# Nanobody variants against a Methylobacterium DUF6894 domain-containing protein

Target, a DUF6894 domain-containing protein from Methylobacterium: MARYFFDVHEAHSSIIDHEGVDCAEVSAVSEEALRALCEIAIDNPRKYLDQKLRIIVRDPGDEVVVTASLGLSLAWHAEDADARAA

Starting nanobody, numbered sequentially along the chain: DVQLVESGGGLVQPGGSLRLSCAASGFLFSLSSMGWFRQAPGKEREFIGAIYGDGRRTFYAISEKGRFTISRDNSKNTLYLQMNSLRPEDTAVYYCAKLHFFFNRQPSDIFYWGQGTLVTVSS

Here is the predicted structure of the unmutated complex.
């Protein structure tokens, strides 16, 4: 069991985790980071079309042990219009 | 429009129990982590605990472990706080909050709060 610190980074803001969370294994740490990315993104998906959301997890020695990121993309397909122009 | 409305506060004797409710609307409740906080007179708002959107995981402040239980009913868009073995120092206004993510515990990093419900523990 070790304590890990989950920092959240966006283009213009950060949430630094000063308290930390006790986790039994490194695999639990990465799962929590991935879930947090999804939770944040669901509240405002369009925000992450033009910026990345990153979570950096630090151990008690202040070493980065996991970096996870999320970005979204969206493309409209108007191929009929392009096909006619071609 | 995120809306959170707490209820169930009141006067209770030491050693008693209360169950607080938080009715939620305006967001995907079942996909959102939720938290409970409290603010005692003259003190800053403090974290009590949090729960996953699907209800499968809870996390509690060390000082509250064992007396308070967070639960949710996603079919009713409602968050609960069961408080047992209440003490006078539990007297506070209790707030539910929509968390940005499960470990979002700093009040300054939280933007969606209920109006609060007062719990008074007194003989």

All structures and outcomes were computed, not measured, with each effect judged from a predicted interface.

Design 1. L99→H + F103→S, both in the binder's CDR3, was strongly disfavored by the calculation relative to the starting parent sequence. L99 had only grazed target D43, whereas F103 had packed against target F6, V21 and E32. The variant could not be placed reliably. Losing the aromatic ring was a plausible cause, but the edits were not separated.

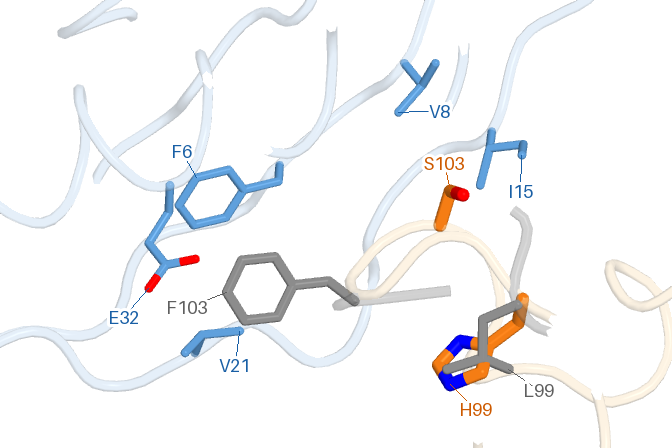
L99→H + F103→S overlaid on the parent pose, with old side chains gray, new ones orange and target F6, V8, I15, V21 and E32 blue. The close-ups each come from a single predicted structure, whose polar contacts are dashed; the description keeps to bonds found in a majority of the models.

Design 2. R57→Y + F101→L was heavily disfavored. In CDR2, R57 had formed a salt bridge with target E32, while F101 in CDR3 had lain against target V8, I15, A36, E39 and I40. The edits removed a charge and shrank a hydrophobic side chain, and no dependable complex emerged.

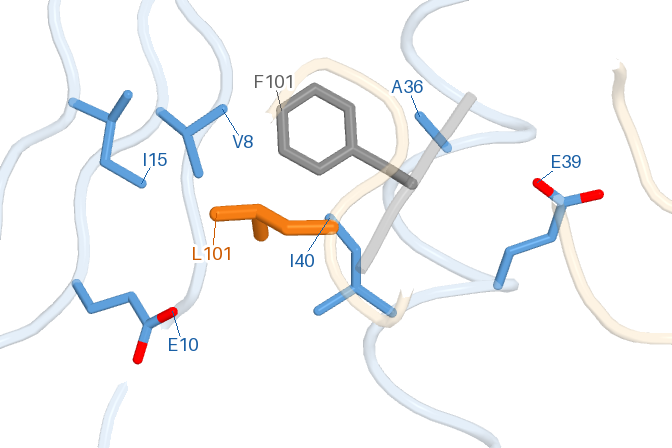
F101→L among target V8, E10, I15, A36, E39 and I40.

Design 3. The CDR3 edit K98→L was disfavored by a wide margin. Lysine had paired with target D43, and with leucine the binding mode became uncertain. This single edit suggested that a positive charge beside that helical aspartate mattered.

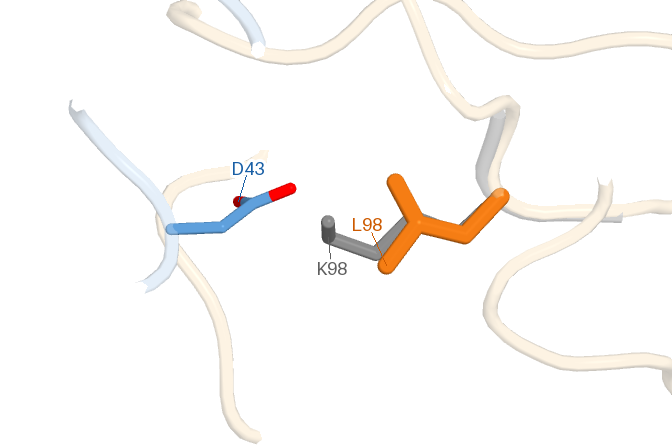
K98→L overlaid on the parent pose beside target D43.

Design 4. S32→H + S33→R, in CDR1, was strongly disfavored. S32 had brushed target D43, and S33 had hydrogen-bonded to target E39. Arginine might seem suited to this acidic surface, but the larger side chains may not have fitted. No trustworthy pose was available to check this.

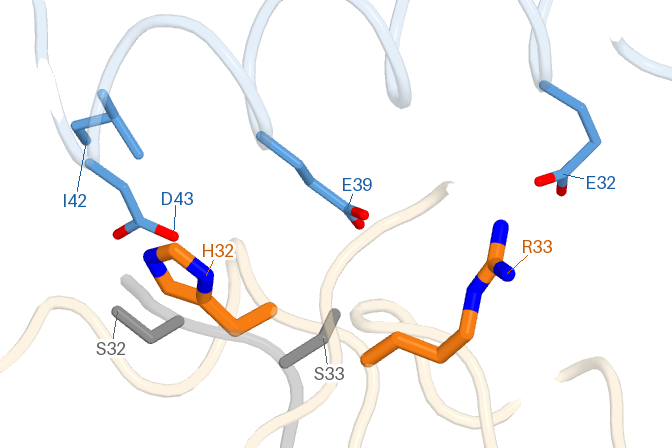
S32→H + S33→R near target E32, E39, I42 and D43.

Design 5. Y52→S + F103→G gave a variant that the calculation sharply disfavored. Y52 in CDR2 had hydrogen-bonded to target E32 and leaned on R35, while binder F103 had covered target F6, V21 and E32. With both rings gone, the placement was unreliable and neither edit could be singled out.

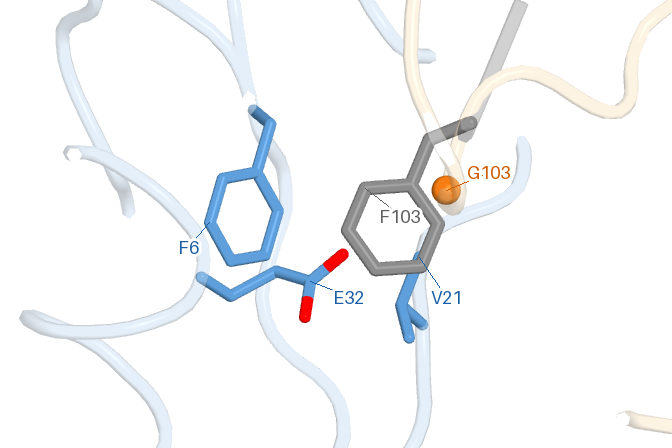
F103→G beside target F6, V21 and E32.

Design 6. H100→M, in CDR3, was favored by the calculation. Histidine had made only glancing contact with target E39, I40 and D43, whereas methionine packed against target I15. A flexible, nonpolar chain probably suited this strand isoleucine better than a polar ring. M100 entered the parent sequence.

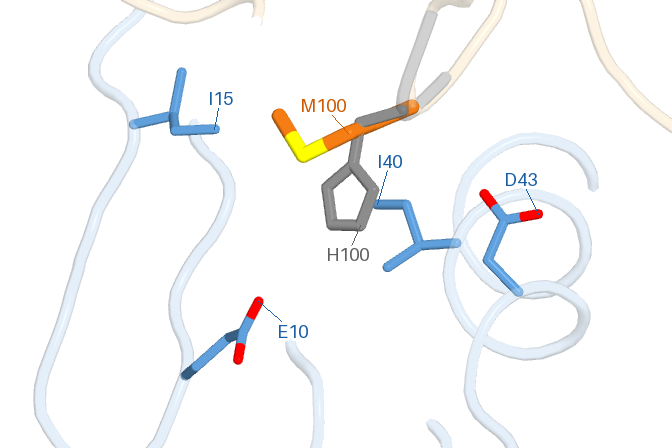
H100→M near target E10, I15, I40 and D43.

Design 7. L28→T + R105→H was strongly favored. In CDR1, L28 had skimmed target I42, and threonine made no lasting contact. In CDR3, R105 had formed salt bridges with target D17 and E19 and a hydrogen bond to the G20 backbone, while histidine instead rested on target V21. Elsewhere, binder F101 reached target F6, binder F103 reached target C23, and binder Q106 bonded to the target H18 backbone, although binder D54 lost a salt bridge with target R35. Closer seating of CDR3 may have outweighed the lost charge pairs, which often contribute little when exposed to water. Neither edit was tested alone, and both were carried forward.

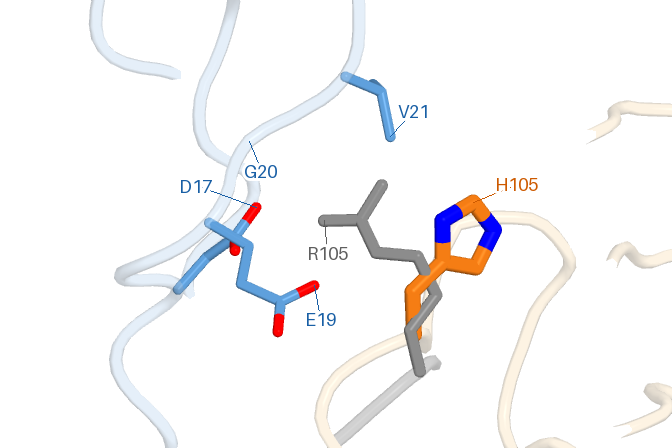
R105→H beside target D17, E19, G20 and V21.

Design 8. F102→K + F103→M was strongly disfavored against the new parent sequence. K102 kept the backbone hydrogen bond to target E39 and added a salt bridge with E32. M103 retained target V21 and E32 but lost F6 and C23. The binder gained contacts through Y52 and H105, yet lost R57's salt bridge, S33's backbone bond and F101's contact with target F6. The added charge pair apparently could not offset these losses.

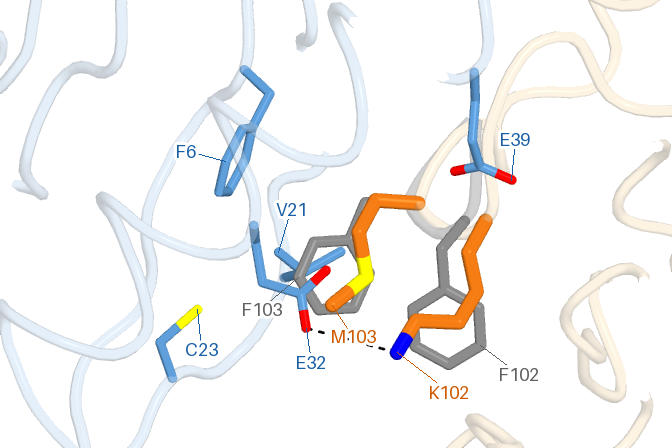
F102→K + F103→M with target F6, V21, C23, E32 and E39.

Design 9. For D54→Y, in CDR2, the calculation greatly favored the parent sequence. Aspartate had held no persistent contact, and tyrosine only grazed target R35. Binder S33 lost its backbone hydrogen bond to target E39, but the local contacts did not explain so large an effect.

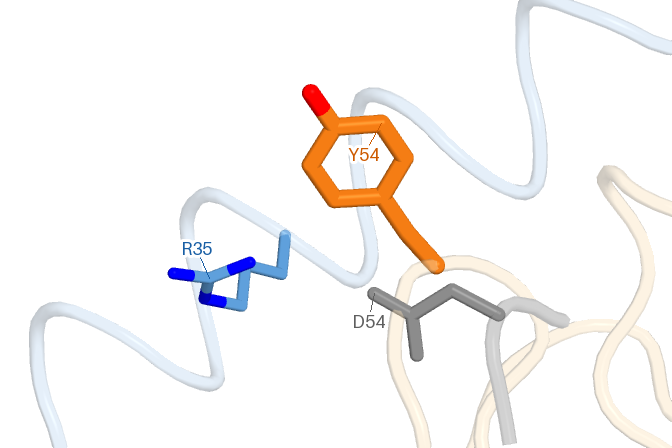
D54→Y beside target R35.

Design 10. F101→Y was heavily disfavored. Phenylalanine had contacted target F6, V8, A36, E39 and I40, of which tyrosine kept only V8, A36 and I40. Binder F103 also lost target C23, and binder Q106 lost its bonds to the target backbone at I16 and H18. The added hydroxyl probably fitted poorly in this largely nonpolar pocket and displaced the loop.

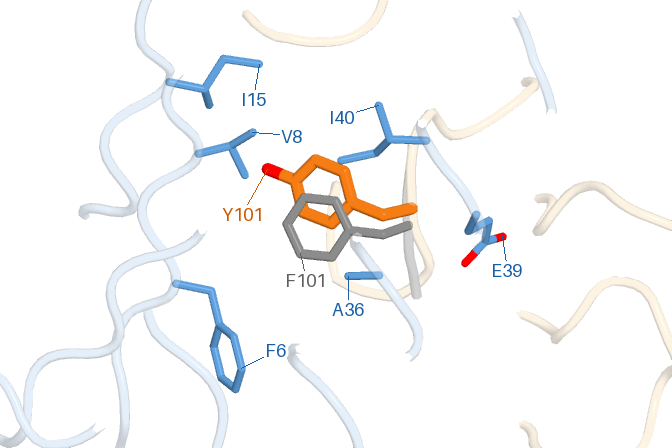
F101→Y among target F6, V8, I15, A36, E39 and I40.

Design 11. F103→I was disfavored by a large margin. Isoleucine still touched target F6 and E32 but missed V21 and C23. Binder M100 gained target I40, while binder Q106 lost its bond to target I16. Hydrophobicity alone seemed insufficient here, as the shorter, branched chain did not span the surface covered by the ring.

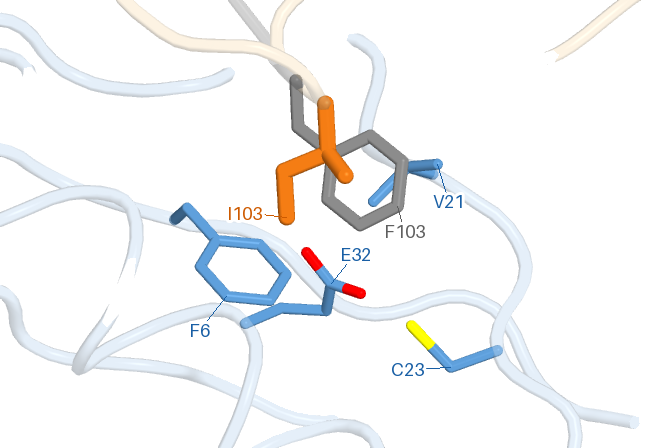
F103→I with target F6, V21, C23 and E32.

Design 12. Y52→S + M100→F was strongly disfavored. Serine gave up the tyrosine's contacts with target E32 and R35, while F100 met target I15 as methionine had. Binder R57 came close to the similarly charged target R35. Lost contacts, repulsion or a rigid ring at position 100 could each have contributed.

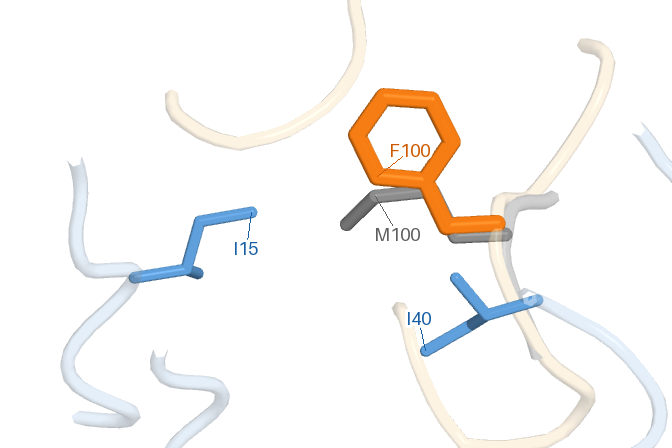
M100→F beside target I15 and I40.

Design 13. L31→F + D109→S was favored by the calculation. In CDR1, L31 had scarcely reached target E39 and I42, whereas phenylalanine packed against I42. In CDR3, D109 had lain against target I15. Serine only brushed target I15 and I16, and binder F111 now settled on I15. Covering both isoleucines with aromatic rings, and removing a carboxylate from one, plausibly helped. The edits joined the parent sequence together, their separate shares unknown.

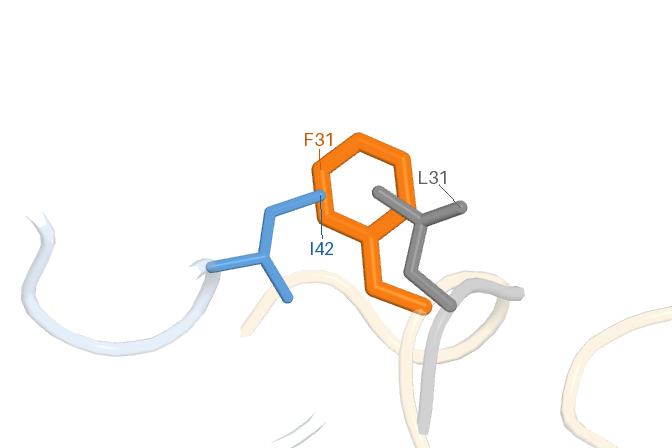
L31→F beside target I42.

Design 14. Y52→P was neither favored nor disfavored to any clear degree, and the parent sequence was kept. Proline lost the hydrogen bond to target E32 and the packing against E32 and R35, and binder R57 again approached target R35. The tyrosine's contacts therefore appeared dispensable in this background. That cast suspicion on the accompanying edits in designs 5 and 12, although serine need not behave like proline.

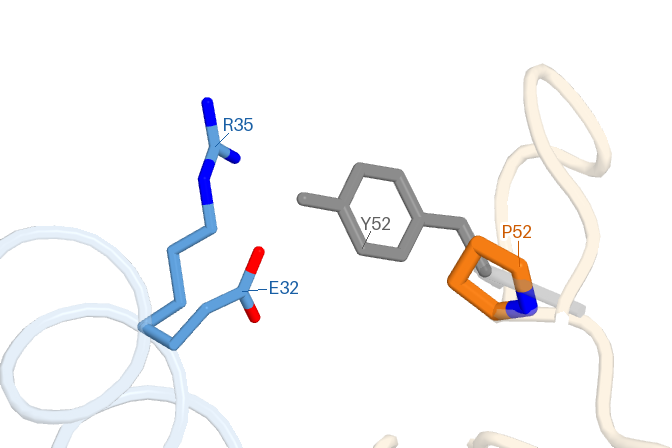
Y52→P near target E32 and R35.

Design 15. S33→M + D54→F was sharply disfavored. S33 had made both side-chain and backbone hydrogen bonds with target E39, while D54 had lightly touched target R35. The variant had no well-defined pose. Both positions had also been enlarged in earlier disfavored designs, so either edit could have been responsible.

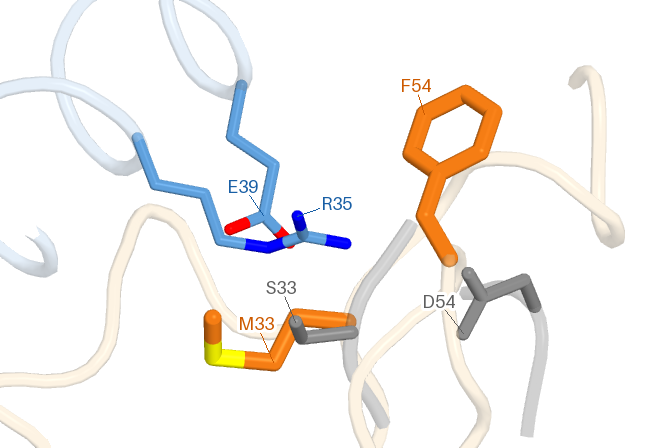
S33→M + D54→F overlaid on the parent pose near target R35 and E39.

Design 16. M100→V was strongly disfavored by the calculation. Methionine had rested on target I15, and with valine the complex could not be modelled with confidence. Valine may have been too short, or its branching next to the backbone may have distorted CDR3.

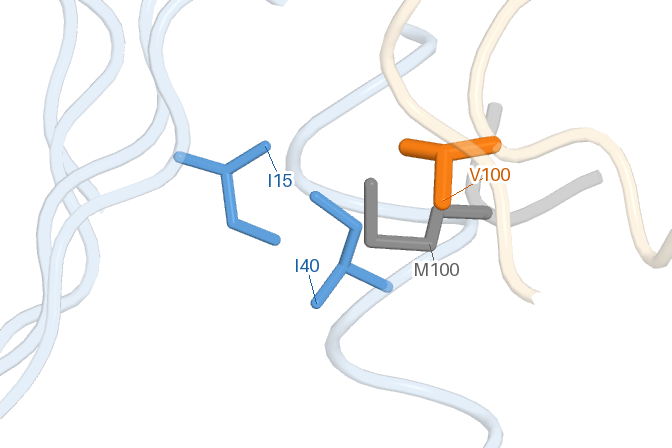
M100→V near target I15 and I40.

Design 17. With F101→E + F103→S, the design was heavily disfavored. The two rings had together covered target F6, V8, V21, C23, E32, A36, E39 and I40, and no reliable pose remained without them. Glutamate was probably ill suited to a nonpolar pocket edged by target E39, and serine too small to replace a ring.

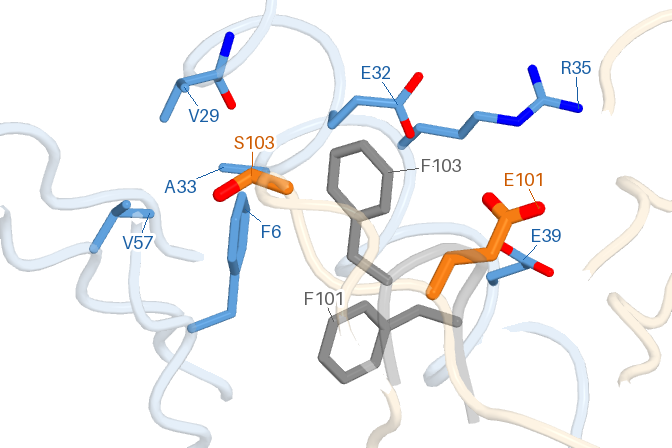
F101→E + F103→S overlaid on the parent pose with target F6, V29, E32, A33, R35, E39 and V57.

The best overall was design 13, carrying L28→T + L31→F + H100→M + R105→H + D109→S. The calculation strongly favored it over the start, and its interface was predicted with confidence.

Final sequence: DVQLVESGGGLVQPGGSLRLSCAASGFTFSFSSMGWFRQAPGKEREFIGAIYGDGRRTFYAISEKGRFTISRDNSKNTLYLQMNSLRPEDTAVYYCAKLMFFFNHQPSSIFYWGQGTLVTVSS

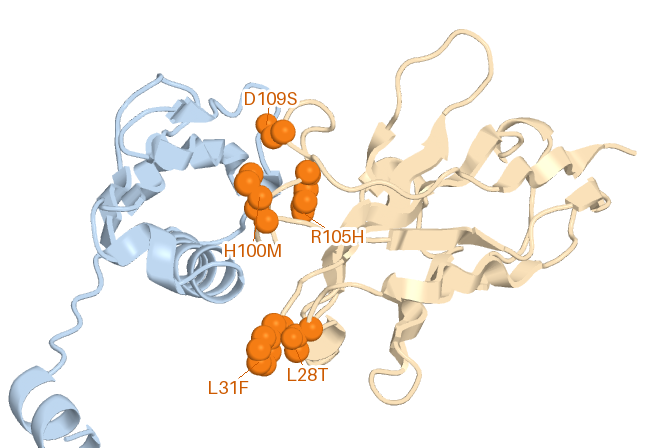
The final complex, with the target pale blue, the binder pale orange and side chains that differ from the start as orange spheres.

The predictions favored a binder that covered the nonpolar surface between the target's strands and helix. Binder F101 lay against target F6, V8, A36 and I40, and binder F103 against target F6, V21 and C23. Around them, the preferred design placed a flexible methionine at 100 and an aromatic ring at 111 on target I15, a ring at 31 on target I42, and histidine at 105 on target V21. Polar anchors completed the site: a positive charge at binder 98 for target D43, a small hydrogen-bonding residue at 33 and the backbone at 102 for target E39, and glutamine at 106 for the backbone of the target's I16 to E19 loop.

The predictions argued against replacing either central phenylalanine, even conservatively, removing the charge at binder 98, putting valine at 100, or adding bulk at 54 and probably at 33. Maximizing salt bridges was not what they favored, since each favored design instead gained nonpolar packing.